# Minibinder design review: Immunity protein 42

The target was Immunity protein 42 from Pseudomonadota, possibly a single domain of it.

Target sequence: MIVGDPFCFALQFDVVVGWNLPGDSWRNGVFSLYIKGERVFSAVDVFELRAIFSFYSNALVERLPVNDSELNKAELYKSASDYFWGDGIELVDGLFDLTPTAMSDSKCFLYFIRTSFGDRLVWSANGGPVKEVYLEEGSVLDAIRELRSCDL

Starting minibinder: MSEEEVEEIESSVFIKFDGEGSRKELKSKVPAEFFENIDDDDSMKFVTHIKVNGNELEIKMKLLILNEKGEVIKELELN

A model of the two together, with the target as the first chain:
Amino acid sequence: MIVGDPFCFALQFDVVVGWNLPGDSWRNGVFSLYIKGERVFSAVDVFELRAIFSFYSNALVERLPVNDSELNKAELYKSASDYFWGDGIELVDGLFDLTPTAMSDSKCFLYFIRTSFGDRLVWSANGGPVKEVYLEEGSVLDAIRELRSCDL
Amino acid sequence: MSEEEVEEIESSVFIKFDGEGSRKELKSKVPAEFFENIDDDDSMKFVTHIKVNGNELEIKMKLLILNEKGEVIKELELN
Repeated sequence: MIVGDPFCFALQFDVVVGWNLPGDSWRNGVFSLYIKGERVFSAVDVFELRAIFSFYSNALVERLPVNDSELNKAELYKSASDYFWGDGIELVDGLFDLTPTAMSDSKCFLYFIRTSFGDRLVWSANGGPVKEVYLEEGSVLDAIRELRSCDL
Repeated sequence: MSEEEVEEIESSVFIKFDGEGSRKELKSKVPAEFFENIDDDDSMKFVTHIKVNGNELEIKMKLLILNEKGEVIKELELN
């Protein structure tokens, strides 16, 4: 199941039948996340997909303020990491943590802010360099709204 | 004895082909030749194929162009 646009922002949940028992309340499978045509989260692990599904479907990103922060990608990422995962204060209004536990356990962190120029995403995977994109405004919300109409 | 089980999962989504944002991102990732000779009634599909063999995962991604009858007329493997 893929929601959103893989060339903007998309979430993919694939239940692996052989990893589950009939009648289970959870769904073990493969989770993938796409930003700008790249599969940015690709850990080779068994994930309980309903937890990830719930994390994103409950993300109230439509209520976030628009903030045209002047911080560069490294500064914004550090500010978000210090605030969400450390002891820092909120320096940027409207920052949102798009990192479910499955991703943080793999040292992959993804942060989001709404801007007047589009959806700003900053992320790092496996302790790698910070990456950034601006997507068409509403790309993240569109994927989340589509997810809310689906079931696992 | 358990038999070796390979599970194959295909997932797909239609991509908005006439959206400026979507088409812009596509043009940055896909050879321009892929978009040649495409009719307005054609559709574009993003397809993933996941092969699961024990703890091993293989994921392949493709773009397809389908005509109005649903027949595949172009295919591009993504890396």

All structures and outcomes here were predicted by computer, and none was measured.

## Val13 to Tyr and Asn55 to Gln

The first candidate changed the binder's Val13, which rested against target Ile2 and Pro6, to Tyr, and Asn55, which grazed target Val44, to Gln.

It was predicted to bind far more weakly than the starting design and was dropped. Tyr13 kept those partners and added target Gly4 and Asp5, while Gln55 still grazed Val44. A rigid ring may have crowded the site, though the loop mutation could also have been responsible.

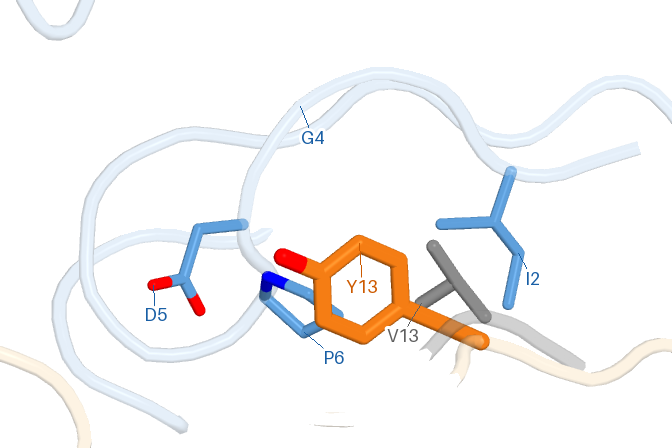
Val13 to Tyr beside target Ile2, Gly4, Asp5 and Pro6, with the old side chain gray, the new one orange and target residues blue. Only one of the repeated predictions is pictured each time, with dashes for its possible hydrogen bonds; the description keeps to bonds found in a majority of the models.

## Glu25 to Thr and Leu57 to Val

Binder Glu25, which formed a salt bridge with target Lys36, became Thr. Leu57, a strand residue lying against target Val30 and Val44, became Val.

A predicted gain made this the best design so far. Thr25 lost the salt bridge but contacted target Lys36 and Phe7, hydrogen bonding to the latter's backbone. Val57 added target Trp19 to its partners. Elsewhere, binder Ile15 reached target Pro6, and the binder's Gly54 backbone hydrogen bonded to target Trp19. The shorter side chains may have allowed a closer fit, but their contributions were not separated.

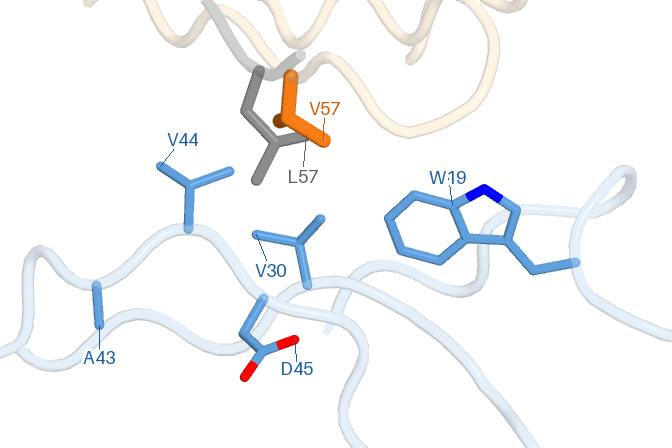
Leu57 to Val among target Trp19, Val30 and Val44.

## Glu7 to Leu and Thr25 to Tyr

Binder Glu7 lay against target Val16 and Val17 and hydrogen bonded to the backbone of Val17 and Gly18. It became Leu, while Thr25, beside target Phe7 and Lys36, became Tyr.

The predicted loss was large, and neither mutation was kept. Leu7 retained only target Val16, having no polar group for the backbone bonds. Tyr25 left target Phe7 and reached Val133, Leu135 and the Tyr134 backbone, which apparently did not compensate.

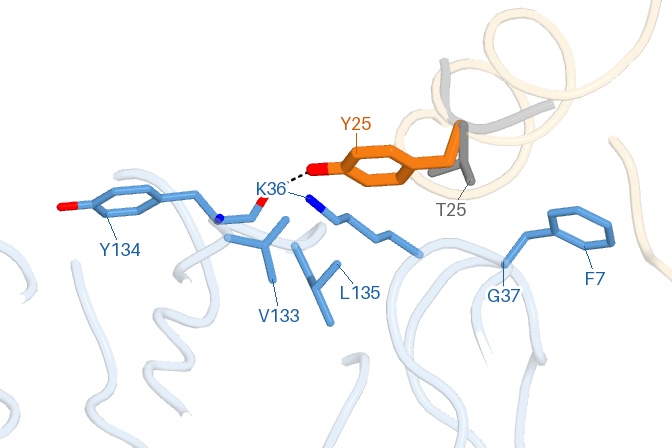
Thr25 to Tyr with target Phe7, Lys36, Val133, Tyr134 and Leu135.

## Ile50 to Val and Met61 to Lys

Two binder strand residues changed: Ile50, against target Asp14, to Val, and Met61, against target Tyr34, to Lys.

Predicted binding was about the same, so the best design so far stood. Val50 only brushed target Asp14 and Val30, and Lys61 made light contact with target Tyr34, Gly37 and Arg39. Close packing at these two positions seemed dispensable.

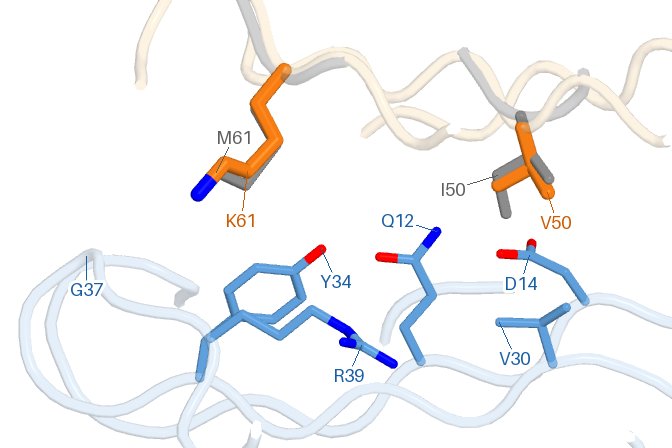
Ile50 to Val and Met61 to Lys near target Asp14, Val30, Tyr34 and Arg39.

## Ser22 to Thr and Lys27 to Glu

In the binder's first helix, Ser22, hydrogen bonded to target Asp5, became Thr. Lys27, which had no consistent target partner, became Glu.

This candidate was predicted to bind more tightly and became the best design so far, carrying both mutations forward. Thr22 preserved the bond with its own hydroxyl, Glu27 found no partner, and binder Thr25 lost its bond to the target's Phe7 backbone. These contacts did not explain the gain.

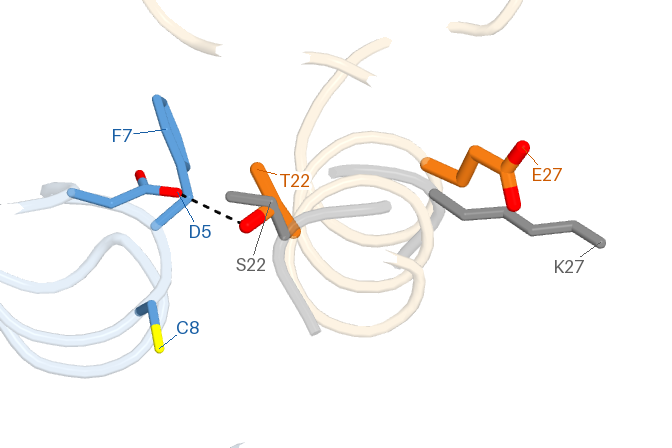
Ser22 to Thr and Lys27 to Glu, with target Asp5, Phe7 and Cys8.

## Gly54 to Ser and Met61 to Leu

Binder Gly54, whose backbone bonded to target Trp19, became Ser. Met61, by then only skimming target Tyr34 and Arg39, became Leu.

Predicted binding was essentially unchanged, and the pair was not adopted. Ser54 kept the hydrogen bond, which required no particular side-chain group. Leu61 sat more firmly on target Tyr34, again suggesting that this packing mattered little.

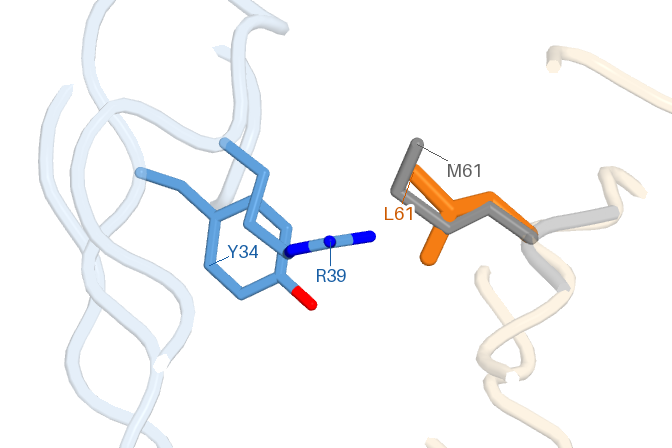
Met61 to Leu beside target Tyr34 and Arg39.

## Glu7 to Lys and Phe46 to Leu

This candidate put Lys in place of binder Glu7, the partner of target Val16 to Gly18, and Leu in place of Phe46, which nestled among target Ile2, Pro6, Phe7 and Tyr34.

It was predicted to bind much more weakly and was discarded. Lys7 made no lasting contact, Leu46 held only target Pro6, and binder Gly54 lost its bond to target Trp19. Lysine cannot accept hydrogen bonds as glutamate does, and leucine was probably too small to span the hydrophobic patch.

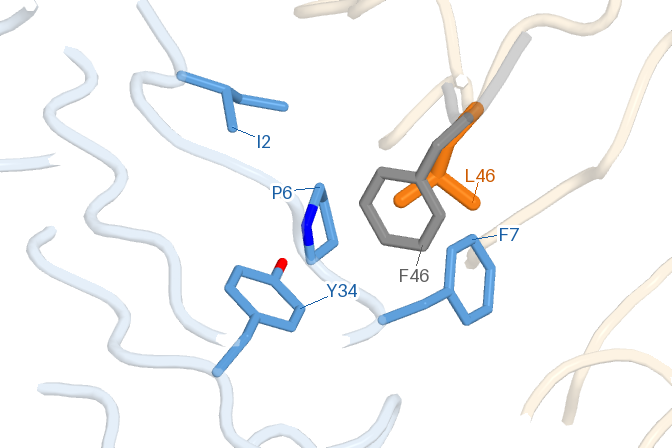
Phe46 to Leu among target Ile2, Pro6, Phe7 and Tyr34.

## Lys29 to Arg and Met61 to Trp

Binder Lys29, which lay on target Gly37 and formed a salt bridge with Glu38, became Arg. Met61, lightly touching target Tyr34 and Arg39, became Trp.

A predicted loss left the best design so far in place. Arg29 hydrogen bonded to the target's Gly37 backbone but lacked the salt bridge, while Trp61 settled against target Gly37 and Glu38. The two larger side chains may have competed for the same loop.

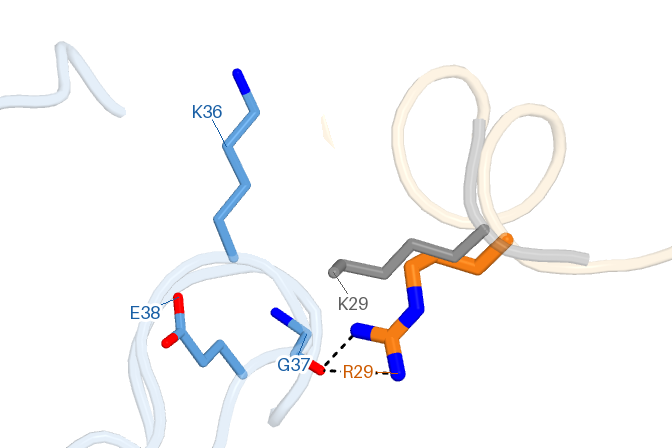
Lys29 to Arg beside target Lys36, Gly37 and Glu38.

## Ile9 to Lys and Asn55 to Ile

Binder Ile9, seated against target Asp14 and Val16, was changed to Lys, and Asn55, now grazing target Trp19 and Val46, to Ile.

The candidate was rejected with a large predicted loss. The binder shifted on the target: Lys9 merely brushed target Gly37, Ile55 had no stable partner, and binder Ile50 lost contact with target Val30. Replacing a branched hydrophobic side chain with a flexible, charged one may have unseated the first strand.

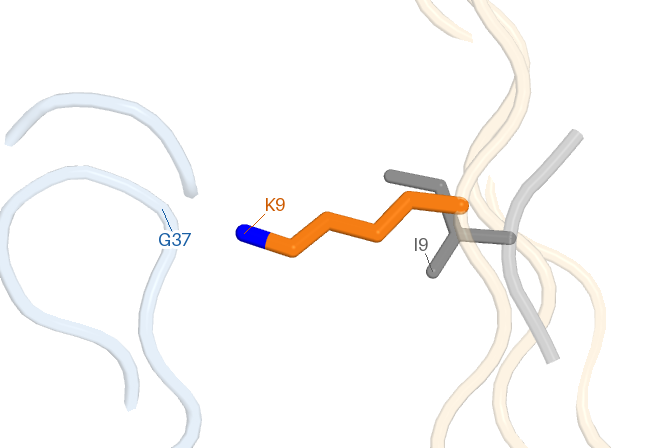
Ile9 to Lys with target Gly37, the two binders superimposed.

## Glu7 to Ser and Val13 to Ala

Two binder side chains were shortened: Glu7, along target Val16 to Gly18, to Ser, and Val13, on target Ile2 and Pro6, to Ala.

This version was predicted to bind more weakly and was set aside. Ser7 just reached target Val16 and made neither backbone bond, while Ala13 kept target Ile2 but lost Pro6. Both were probably too short for the original contacts.

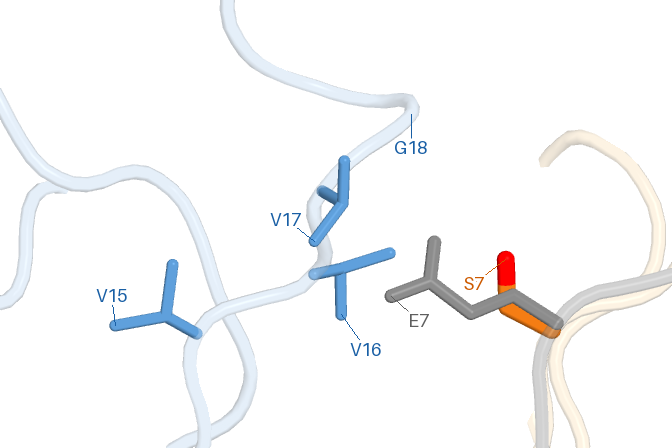
Glu7 to Ser beside target Val16, Val17 and Gly18.

## Ile9 to Lys and Thr48 to Asn

Binder Ile9, against target Asp14 and Val16, again became Lys. Thr48, which touched and hydrogen bonded to target Gln12, became Asn.

Predicted binding fell sharply, and the pair was dropped. Lys9 traded its partners for target Val15, bonding to its backbone. Asn48 kept target Gln12 and added a bond to Tyr34, and binder Ser11 gained packing against target Met1. The extra hydrogen bonds apparently did not make up for removing two branched residues well suited to strands.

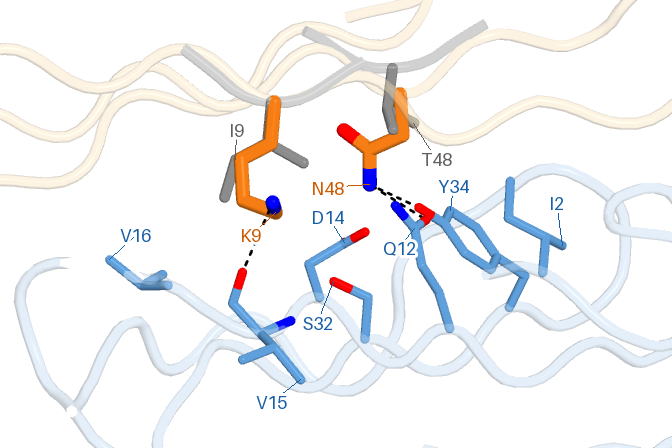
Thr48 to Asn and Ile9 to Lys near target Gln12, Asp14, Val15, Val16 and Tyr34.

## Glu7 to Asp and Phe46 to Ser

Asp replaced binder Glu7, which bonded to the target's Val17 and Gly18 backbone. Ser replaced Phe46, the ring amid target Ile2, Pro6, Phe7 and Tyr34.

The result was a large predicted loss, so nothing carried forward. The shorter Asp7 kept target Val16 and the Gly18 bond but lost Val17. Ser46 hardly reached target Pro6 and Phe7, probably leaving the patch underfilled. Binder Met61 picked up target Pro6, while Thr48 lost its bond to target Gln12.

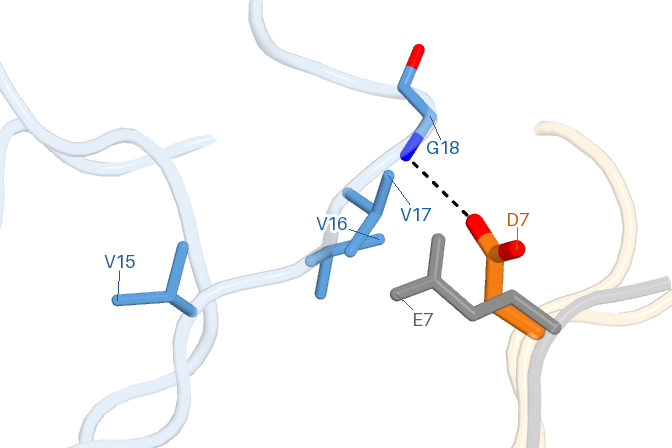
Glu7 to Asp beside target Val16, Val17 and Gly18.

## Ile9 to Val and Thr22 to Pro

Binder Ile9, on target Asp14 and Val16, was trimmed to Val, and Thr22, bonded to target Asp5, became Pro.

The candidate was predicted to bind more weakly and was not kept. Val9 retained only target Asp14. Pro22, lacking a hydrogen bond donor, just skimmed target Asp5, Phe7, Cys8 and Glu136. Losing either the Val16 packing or the Asp5 bond could have accounted for this.

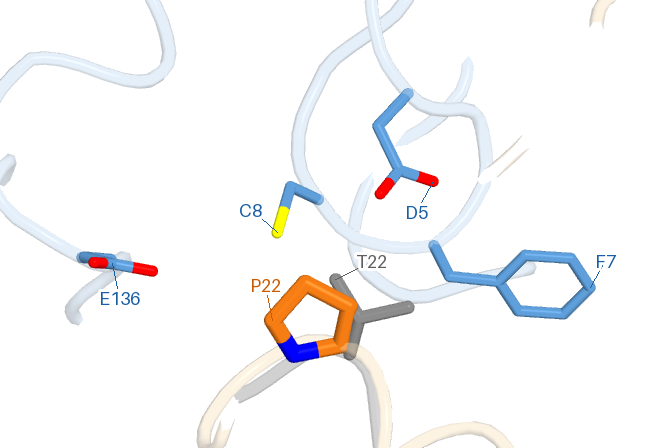
Thr22 to Pro near target Asp5, Phe7, Cys8 and Glu136.

## Ser12 to Phe and Leu63 to Arg

Binder Ser12, in glancing contact with target Ile2, became Phe, and Leu63, against target Phe7, became Arg.

A large predicted loss ruled the pair out. Phe12 still only grazed target Ile2. Arg63 stayed on target Phe7 and bonded to the Gly37 backbone. Binder Met44 also reached target Phe7, while binder Lys29 came off target Gly37. The contacts did not explain so large a drop, though a charge in the hydrophobic cluster may have been costly.

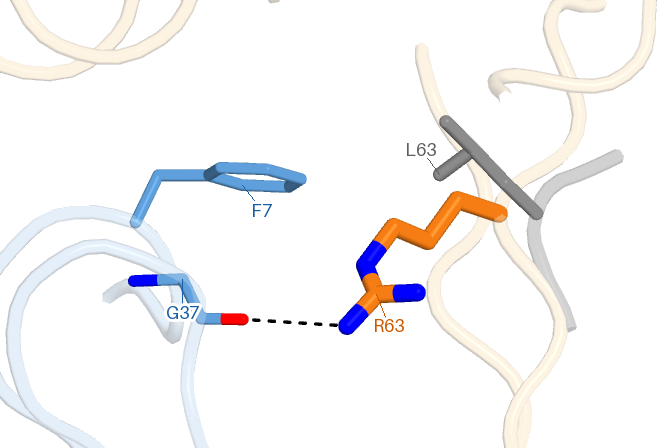
Leu63 to Arg beside target Phe7 and Gly37.

## Val13 to Lys and Leu78 to Tyr

Here binder Val13, against target Ile2 and Pro6, became Lys, and Leu78, against target Phe7, became Tyr.

With no appreciable change in predicted binding, the best design so far remained. Lys13 lost target Pro6 but kept Ile2, bonded to the Gly4 backbone and formed a salt bridge with Glu146. Tyr78 kept target Phe7 and added packing and a backbone bond at Gly37. These polar contacts may have just offset the lost packing and the cost of shedding water.

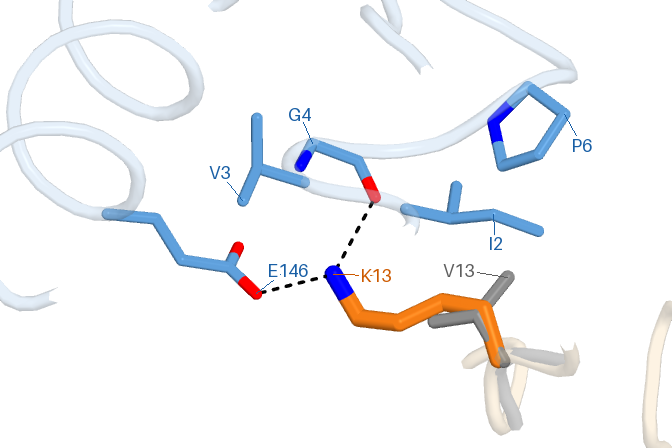
Val13 to Lys with target Ile2, Gly4, Pro6 and Glu146.

## Leu26 to Met and Thr48 to His

Binder Leu26, resting on target Phe7, became Met, and Thr48, hydrogen bonded to target Gln12, became His.

This candidate was predicted to bind far more weakly and was discarded. Its position on the target was too uncertain for contacts to be assigned. Histidine may have been too bulky beside target Gln12, but the methionine could also have contributed.

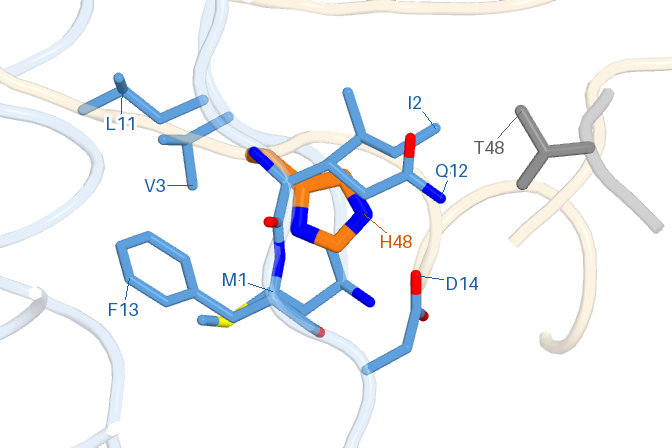
Thr48 to His superimposed on the earlier complex, near target Ile2, Gln12 and Asp14.

## Leu26 to Pro and Asn55 to Asp

Pro took the place of binder Leu26, a partner of target Phe7, and Asp that of Asn55, which brushed target Trp19 and Val46.

The pair brought a predicted loss and was dropped. Pro26 had no persistent contact, and Asp55 only grazed target Trp19. Binder Ile15, Thr22 and Thr25 lost target Pro6, Asp5 and Phe7, respectively. Proline interrupts helical hydrogen bonding, so it may have disturbed this whole region.

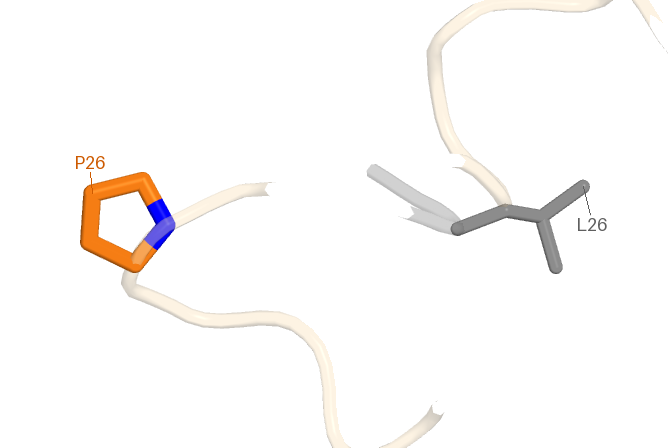
Leu26 to Pro with the two binders superimposed and no target residue near enough to draw.

## Glu7 to Leu and Phe46 to Ile

Binder Glu7, bonded to the target's Val17 and Gly18 backbone, became Leu, while Phe46, among target Ile2, Pro6, Phe7 and Tyr34, became Ile.

Predicted binding was much weaker, and neither mutation survived. No reliable placement of the binder emerged. Removing the carboxylate and the aromatic ring together plausibly loosened two separate anchors.

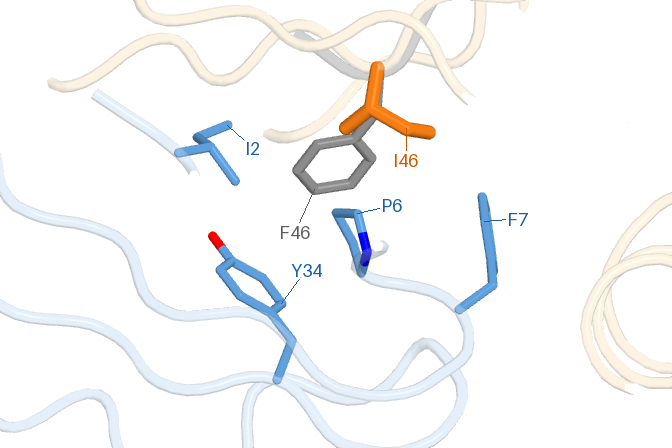
Phe46 to Ile with target Ile2, Pro6, Phe7 and Tyr34.

## Leu26 to Met and Asn55 to Ser

Binder Leu26, against target Phe7, was changed to Met, and Asn55, lightly touching target Trp19 and Val46, to Ser.

This too gave a large predicted loss and was rejected. Met26 stayed on target Phe7, and Ser55 had no regular partner. Binder Glu7, Ile15 and Thr22 lost their contacts with target Val16, Pro6 and Asp5, respectively. Such scattered losses suggested an altered fit, though the contacts did not reveal which mutation caused it.

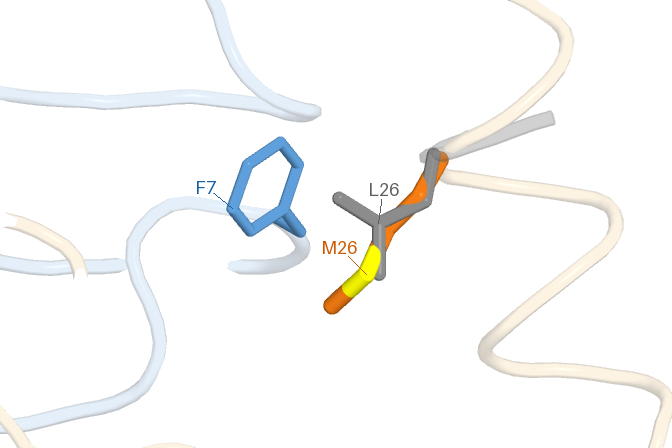
Leu26 to Met beside target Phe7.

## The final design

The best design overall combined Ser22 to Thr, Glu25 to Thr, Lys27 to Glu and Leu57 to Val. It was predicted to bind more tightly than the starting design, with a confidently modelled interface.

Final minibinder: MSEEEVEEIESSVFIKFDGEGTRKTLESKVPAEFFENIDDDDSMKFVTHIKVNGNEVEIKMKLLILNEKGEVIKELELN

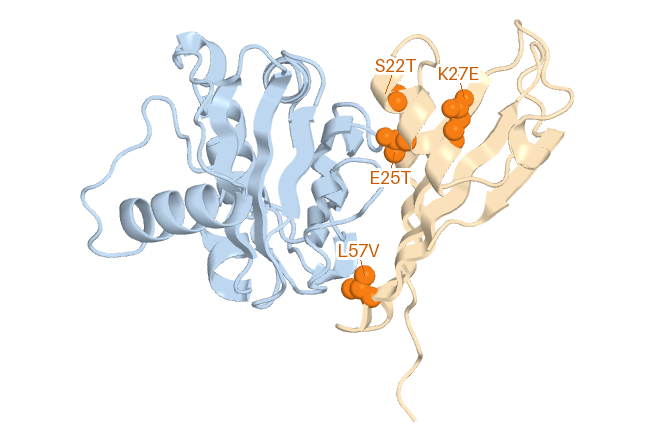
The final complex, with the target pale blue, the binder pale orange and side chains that differ from the start as orange spheres.

## What the predictions favored against this target

Mutations always came in pairs, so preferences at single positions remained inferences.

The predictions favored hydrophobic cover over the target's Ile2, Pro6, Phe7 and Tyr34. Binder Phe46 spanned all four, and every candidate with a smaller residue there suffered a large predicted loss, although each also changed Glu7. Binder Ile15, Thr25, Leu26, Leu63 and Leu78 surrounded target Phe7. On the patch formed by target Val16, Trp19, Val30 and Val44, branched hydrophobic side chains were favored: binder Ile9, Val52 and Val57.

The favored polar contacts needed side chains of suitable reach. Binder Glu7 supplied a long hydrogen bond acceptor for the target's Val17 and Gly18 backbone, and every candidate replacing it was predicted to bind more weakly. Small hydroxyl residues at binder positions 11, 22 and 48 met target Asp14, Asp5 and Gln12, respectively, while binder Lys29 paired with target Glu38.

Binder positions 50, 54, 61 and 78 tolerated some substitutions, as did position 13 with Lys, but without predicted gain. The predictions argued against proline in the first helix, positive charge at binder positions 9 and 63, and Met at 26. They also urged caution at binder Asn55, since every candidate changing it showed a predicted loss despite its slight contacts. Overall, they favored compact side chains that preserved the existing anchors over larger ones that reached new partners.